# A minibinder for a GAF domain surface

The binder covers a largely helical surface on a GAF domain-containing protein from Enterobacteriaceae, where nonpolar side chains lie among charged ones beside a short loop.

Target sequence: MKRETWNVPHQAQGVTFASIYRRKKAMLTLGQAALEDAWEYMAPRECALLILDETACILSRNGDPQTLQQLSVLGFNDGTYCAEGIIGTCALSLAAISGQAVKTMADQHFKQALWNWAFCATPLFDSKGRLTGTIALACPVEQTTAADLPLTLAIAREVGTFTADGQFAR

The 74-residue minibinder meets this surface with two helices and their connecting loop.

Starting sequence: MTKEEALKLLKESIESFKKNMEKVNKTFIEMGVDLDDEKDAKGVKDTYSIAGYQDGKNLVAIVEQYIEDQEAAQ

This is the structural model for those sequences.
Amino acid sequence: MKRETWNVPHQAQGVTFASIYRRKKAMLTLGQAALEDAWEYMAPRECALLILDETACILSRNGDPQTLQQLSVLGFNDGTYCAEGIIGTCALSLAAISGQAVKTMADQHFKQALWNWAFCATPLFDSKGRLTGTIALACPVEQTTAADLPLTLAIAREVGTFTADGQFAR
Amino acid sequence: MTKEEALKLLKESIESFKKNMEKVNKTFIEMGVDLDDEKDAKGVKDTYSIAGYQDGKNLVAIVEQYIEDQEAAQ
Repeated sequence: MKRETWNVPHQAQGVTFASIYRRKKAMLTLGQAALEDAWEYMAPRECALLILDETACILSRNGDPQTLQQLSVLGFNDGTYCAEGIIGTCALSLAAISGQAVKTMADQHFKQALWNWAFCATPLFDSKGRLTGTIALACPVEQTTAADLPLTLAIAREVGTFTADGQFAR
Repeated sequence: MTKEEALKLLKESIESFKKNMEKVNKTFIEMGVDLDDEKDAKGVKDTYSIAGYQDGKNLVAIVEQYIEDQEAAQ
């Protein structure tokens, strides 16, 4: 994998995406409500909010239409696989791998195509403590703030999360 | 639900909110939030606004369920 090359990531589509979506319906019901509430109550800004499954597949997106369009140009759409082996080092997969809230930005990303971006992500766990997905915030790197990671944690509270140290969020 | 159960749930929810906000506040410190930076301050405001809305909605839901249960019992 080279830092300077970028190919649009693989995307689950059609029946494959519908199957993943259906299997994750419980998490999505809570997560989509949390994203809608967050977007309604945030001050206007250039950011997107994402829900991913346990394999870092994007299931749902919300937020600023222009930011969502920019993500679409990168190929970050519903069904896109954001695993480290596909897009390189990024919070979108590292949160699930580490079991902790993670922020990556600019040249912390392996791929240069992501150097204009910041990502904050936190893993989601079900009531049995199993990883079920990820809540994330994405924005242009010049728009990220030190508050973005704790903001992401606050948004995820309605879905319920564990940290890597085993603490329950709720 | 009974009145005693509703009051217990309200108390437990308030304690849960306090505990969960400790984690968020700790993360503000770890990330080096600077309230003199306008973007950081707006982000902190948004975080508490979202958390306050979530917490308020959950408390209201407990009260509404109690009221509904009392009306159904009438």

All structures and binding changes here come from computational predictions for each variant, not from measurements. Each variant is made from the best design so far, and its mutations are carried forward only if it improves on that design.

## Helix 2 and the facing side of helix 1

The first variant carries Y53F, at a helix 2 tyrosine that rests against target D37 and Y41. Introduced into this binder, it is a predicted setback for binding. F53 keeps only the Y41 contact, and binder K57 loses its salt bridge to target E158. The hydroxyl may suit this acidic neighborhood better than a bare ring does.

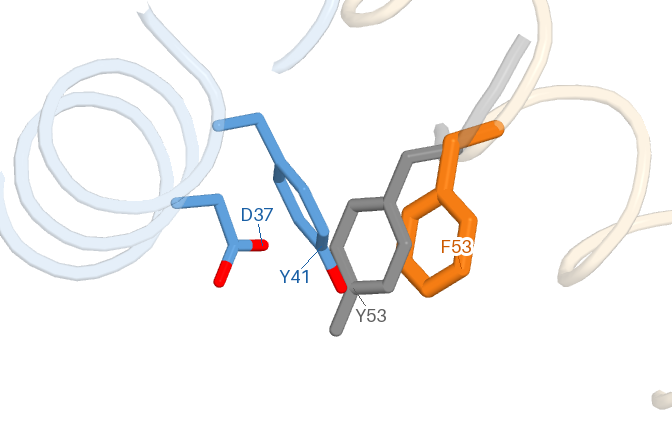
Y53F beside target D37 and Y41, with the old side chain gray, the new one orange and target residues blue. The close-ups each come from a single predicted structure, whose polar contacts are dashed; only those that persist from model to model count as bonds in the text.

The next variant combines D40Q and D46Y. Binder D40 hydrogen-bonds to the backbone of target A146, while D46 touches target M42 and bonds to the backbone of A43. This binder is predicted to bind far more weakly than the best design so far. It has no reliable placement on the target, and neither mutation can be blamed alone.

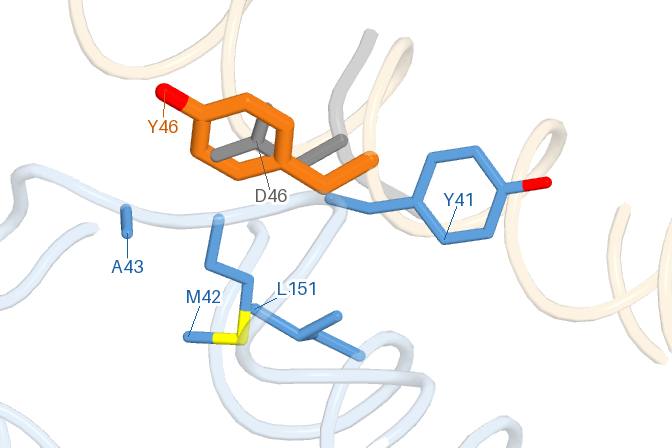
D46Y near target Y41, M42 and A43.

N20M replaces a helix 1 asparagine lying against target R157. The mutation leaves predicted affinity about as it is. Methionine keeps that contact and also reaches target L153, but the added packing brings no evident benefit.

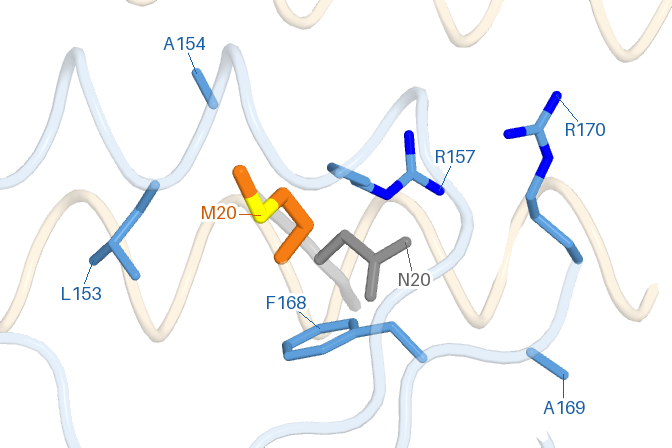
N20M near target L153, A154 and R157.

N20S and D40F alter the binder residues that meet target R157 and the A146 backbone, respectively. Together they are a large setback for modelled binding, and no dependable pose emerges. A phenylalanine side chain cannot replace the aspartate's hydrogen bond, although serine may also contribute.

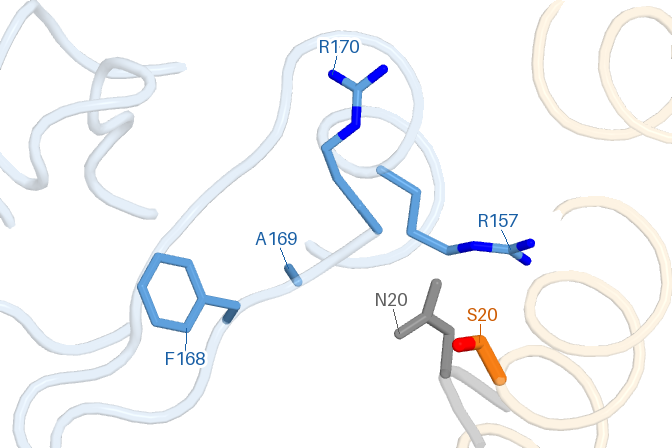
N20S near target R157 and F168, with the variant overlaid on the earlier pose.

D46P changes the helix 2 contact with target M42 and A43. This binder is expected to bind far more weakly than the best design so far, and its placement is uncertain. Proline lacks a backbone amide hydrogen and probably disrupts the helix here.

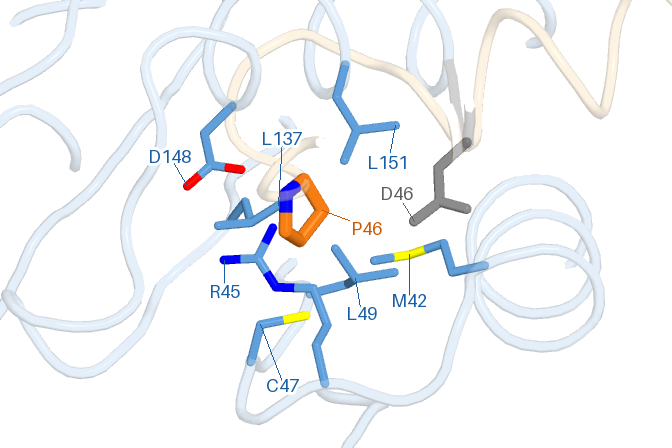
D46P near target M42, D148 and L151, with the variant overlaid on the earlier pose.

## Around target R157 and E158

F17H changes a residue that only grazes target R157, while Q54Y changes one that bonds to the target A154 backbone and touches E158. The pair improves predicted affinity and is carried forward. H17 makes no stable contact, but Y54 lies against target A34 and E158 and bonds to the A34 backbone. Binder S16 and N58 gain hydrogen bonds to target R157 and E158, as binder D55 and K57 lose their salt bridges to those residues. This broader rearrangement may underlie the gain.

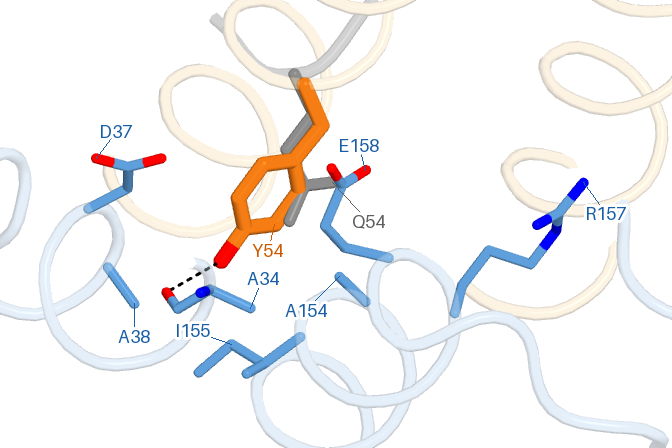
Q54Y among target A34, A154 and E158.

D55Q replaces an aspartate that now has no steady partner on the target. It is an improvement for computed binding and is kept. Q55 has no steady partner either, so contacts do not explain the result. Removing a negative charge may ease repulsion from the target's acidic residues.

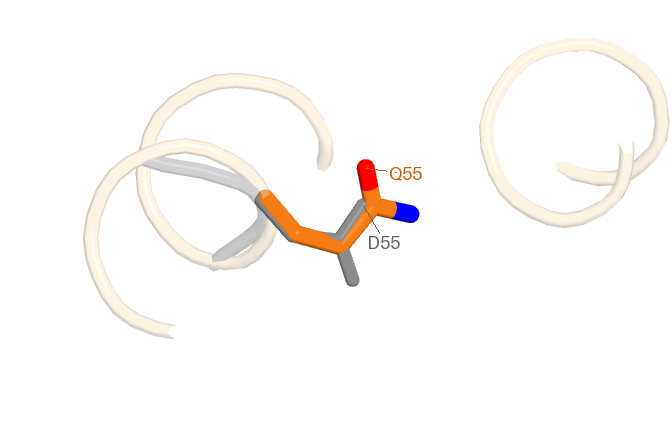
D55Q, with no target residue close enough to show.

Y54Q reverts the tyrosine that meets target A34 and E158. This binder is predicted to bind about as strongly as the best design so far, so Y54 stays. Glutamine touches only E158, while binder S13 and Q55 gain hydrogen bonds to target R157, perhaps in compensation. The tyrosine appears dispensable in this background.

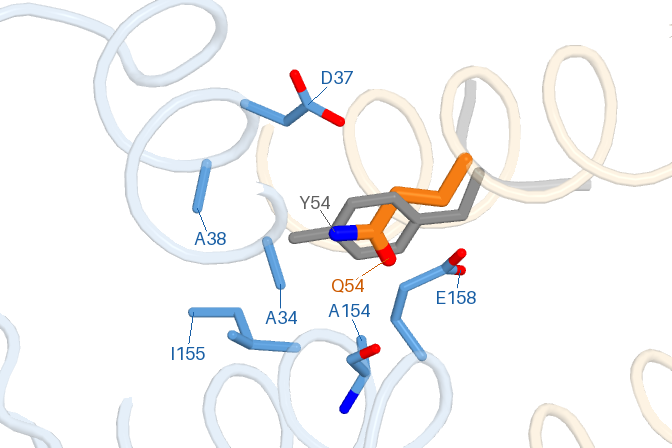
Y54Q near target A34 and E158.

F28P replaces a helix 1 ring seated on target A147 and P150, and Y54L replaces the tyrosine beside target A34 and E158. The pair greatly weakens predicted affinity. P28 touches only P150, and L54 keeps its packing but loses the backbone hydrogen bond. Since glutamine also lacks that bond and is tolerated, proline is the likelier cause, though it is not tested alone.

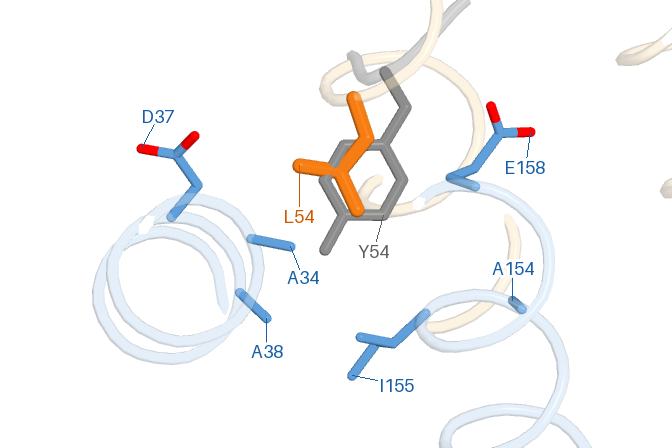
Y54L near target A34, D37 and E158.

## Along helix 2 from the connecting loop

D40M removes the carboxylate from the residue that bonds to the target A146 backbone. On its own, it is a large setback for predicted binding. Methionine touches A146 without a hydrogen bond, and binder V33 loses contact with target A146 and A147. Aspartate probably pins this end of the binder to the target loop, consistent with the variants containing D40Q and D40F.

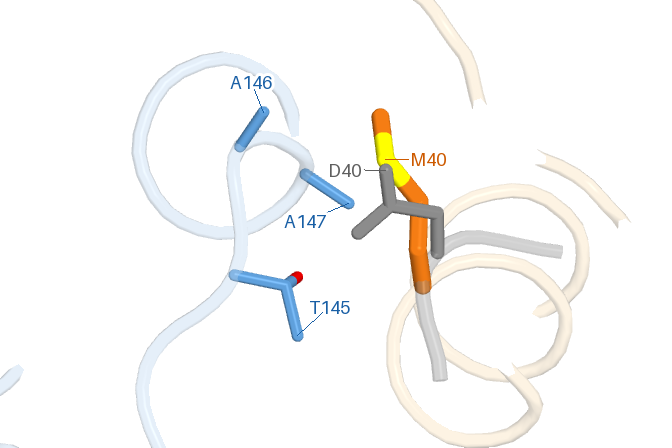
D40M beside target T145, A146 and A147.

E38P changes a residue near the start of helix 2 with no lasting target contact. This binder is predicted to bind more strongly than the best design so far and takes its place. P38 also stays clear of the target, but binder S49 and I50 now meet target Y41, and binder K42 bonds to the target M42 backbone as D46 loses contacts. Proline is well tolerated in a helix's first turn and may steady this one, unlike proline deeper in at position 46.

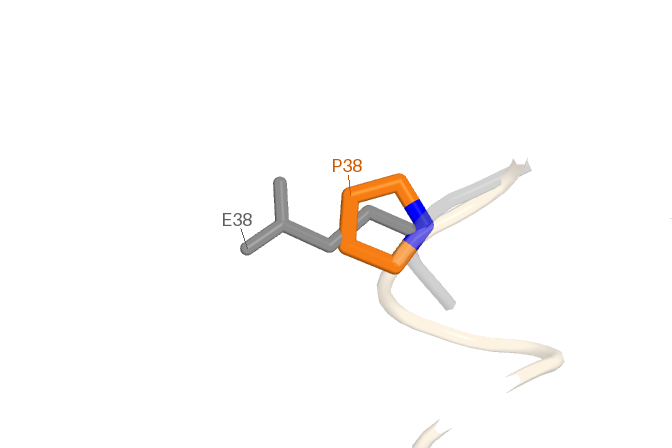
E38P, with no target residue within drawing range.

I50A shortens a side chain lying on target A38 and Y41, while Y53R replaces the ring against target D37 and Y41. Together they sharply weaken modelled affinity. R53 forms a salt bridge with D37 and still touches Y41, but A50 scarcely reaches the target, and binder Y54 loses target A34. Lost nonpolar packing seems to outweigh the new charge pair.

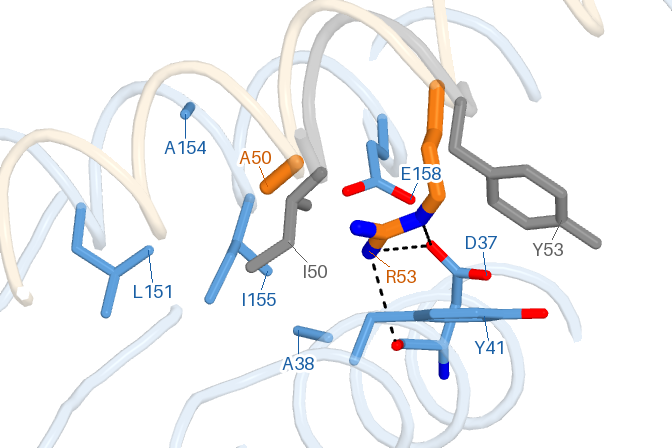
I50A and Y53R near target D37, A38 and Y41.

## Helix 1 and its charged borders

H17F restores phenylalanine where histidine makes no steady contact. It is a neutral change for predicted binding, and H17 stays. F17 rests on target R157, to which binder Q55 also bonds, yet neither contact yields a clear advantage.

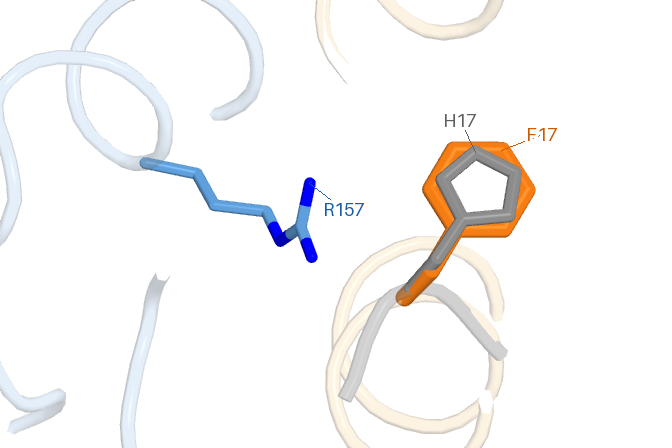
H17F beside target R157.

F28M swaps the ring on target A147 and P150 for a flexible chain. This binder is expected to bind far more weakly than the best design so far. M28 retains only P150, the binder shifts, and its T27 and M31 lose target L149 and A146, respectively. The ring's shape, beyond its hydrophobicity, probably seats helix 1.

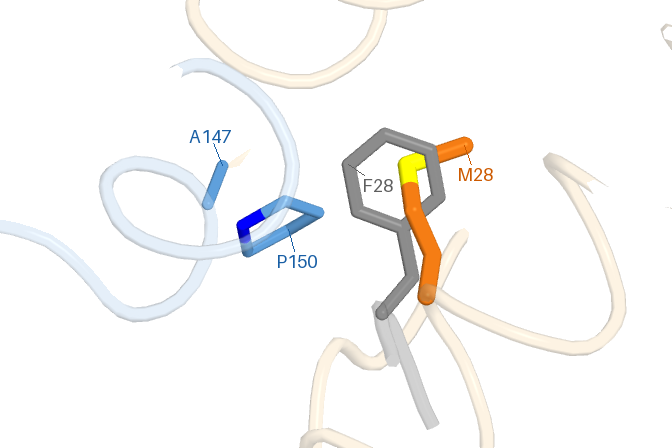
F28M beside target A147 and P150.

N20Q lengthens the residue against target R157, and M31Q places an amide where methionine touches target A146 and L149. The pair leaves computed affinity essentially unchanged. Both glutamines keep those contacts, suggesting that position 31 need not be hydrophobic.

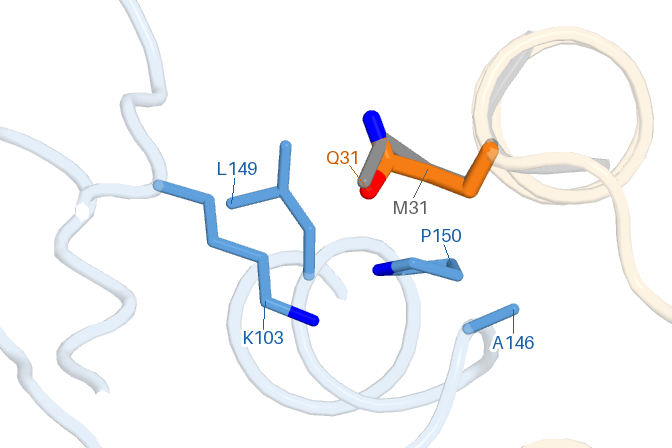
M31Q near target K103, A146 and L149.

S13E and M31E add glutamates at a site with no steady contact and at the site touching target A146 and L149. They are an improvement for predicted binding, and both are kept. E13 forms a salt bridge with target R157, and E31 forms one with target K103 while preserving its packing. Matching these positive charges is the likely benefit, though neither mutation is tested separately.

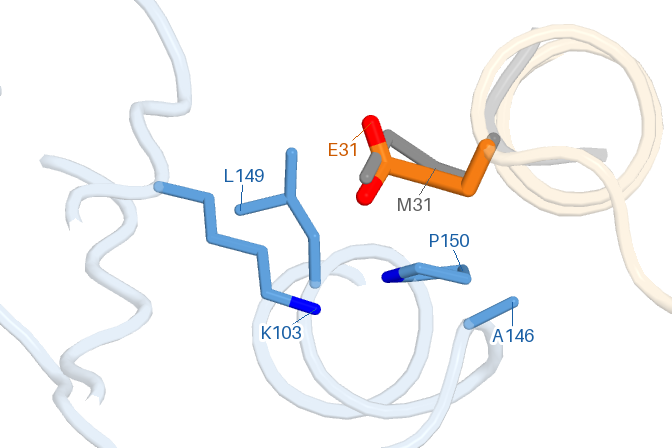
M31E near target K103, A146 and L149.

K23Y and K57F replace two binder lysines, the first lying against target L153 and the second paired with target D37. The mutations greatly weaken predicted affinity. Y23 still touches L153, but F57 has no stable partner, and binder N20, K39 and K42 lose hydrogen bonds to the target. The missing salt bridge is a plausible cause, as is the added bulk at position 23.

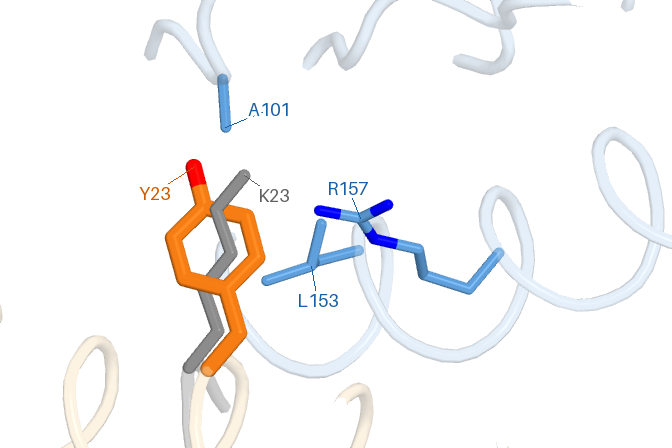
K23Y near target A101, L153 and R157.

F28W enlarges the ring on target A147 and P150, while E31A trims the glutamate paired with target K103. This binder is predicted to bind far more weakly than the best design so far. Neither new residue holds a contact, the pose moves, and binder D40 loses its bond to target A146. Tryptophan may be too large for the site, with the lost salt bridge adding to the cost.

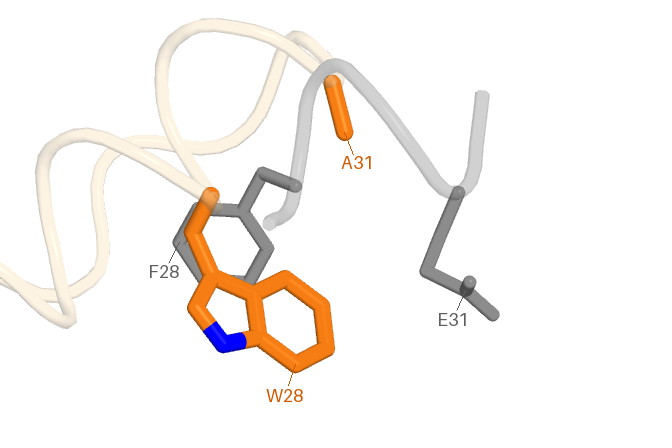
F28W and E31A, with the old binder overlaid on the new pose and no target residue near enough to show.

## The interface as a whole

The best design overall carries S13E, F17H, M31E, E38P, Q54Y and D55Q. Its interface is confidently modelled, and it is predicted to bind far better than the starting design.

Final sequence: MTKEEALKLLKEEIESHKKNMEKVNKTFIEEGVDLDDPKDAKGVKDTYSIAGYYQGKNLVAIVEQYIEDQEAAQ

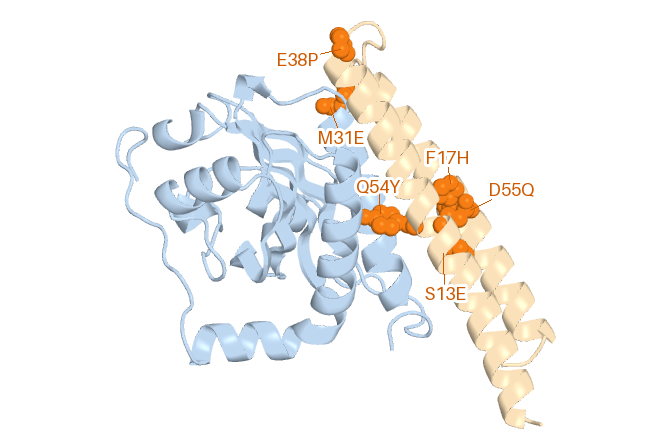
The final complex, with the target pale blue, the binder pale orange and the mutated side chains as orange spheres.

The predictions favor a closely fitted nonpolar center with polar partners around it. The clearest preferences are binder F28 on target A147 and P150, and binder D40 at the target A146 backbone. Tyrosine at binder position 53 suits target D37 and Y41. Paired mutations suggest, less directly, a substantial nonpolar side chain at binder position 50, lysine at 57 opposite target D37, and glutamates at 13 and 31 opposite target R157 and K103.

Away from direct contact, the predictions favor proline at binder position 38 and uncharged glutamine at 55, while positions 17, 20 and 54 allow some variation. They argue against placing proline deep within a helix, replacing F28 or D40, and giving up nonpolar packing in exchange for a salt bridge.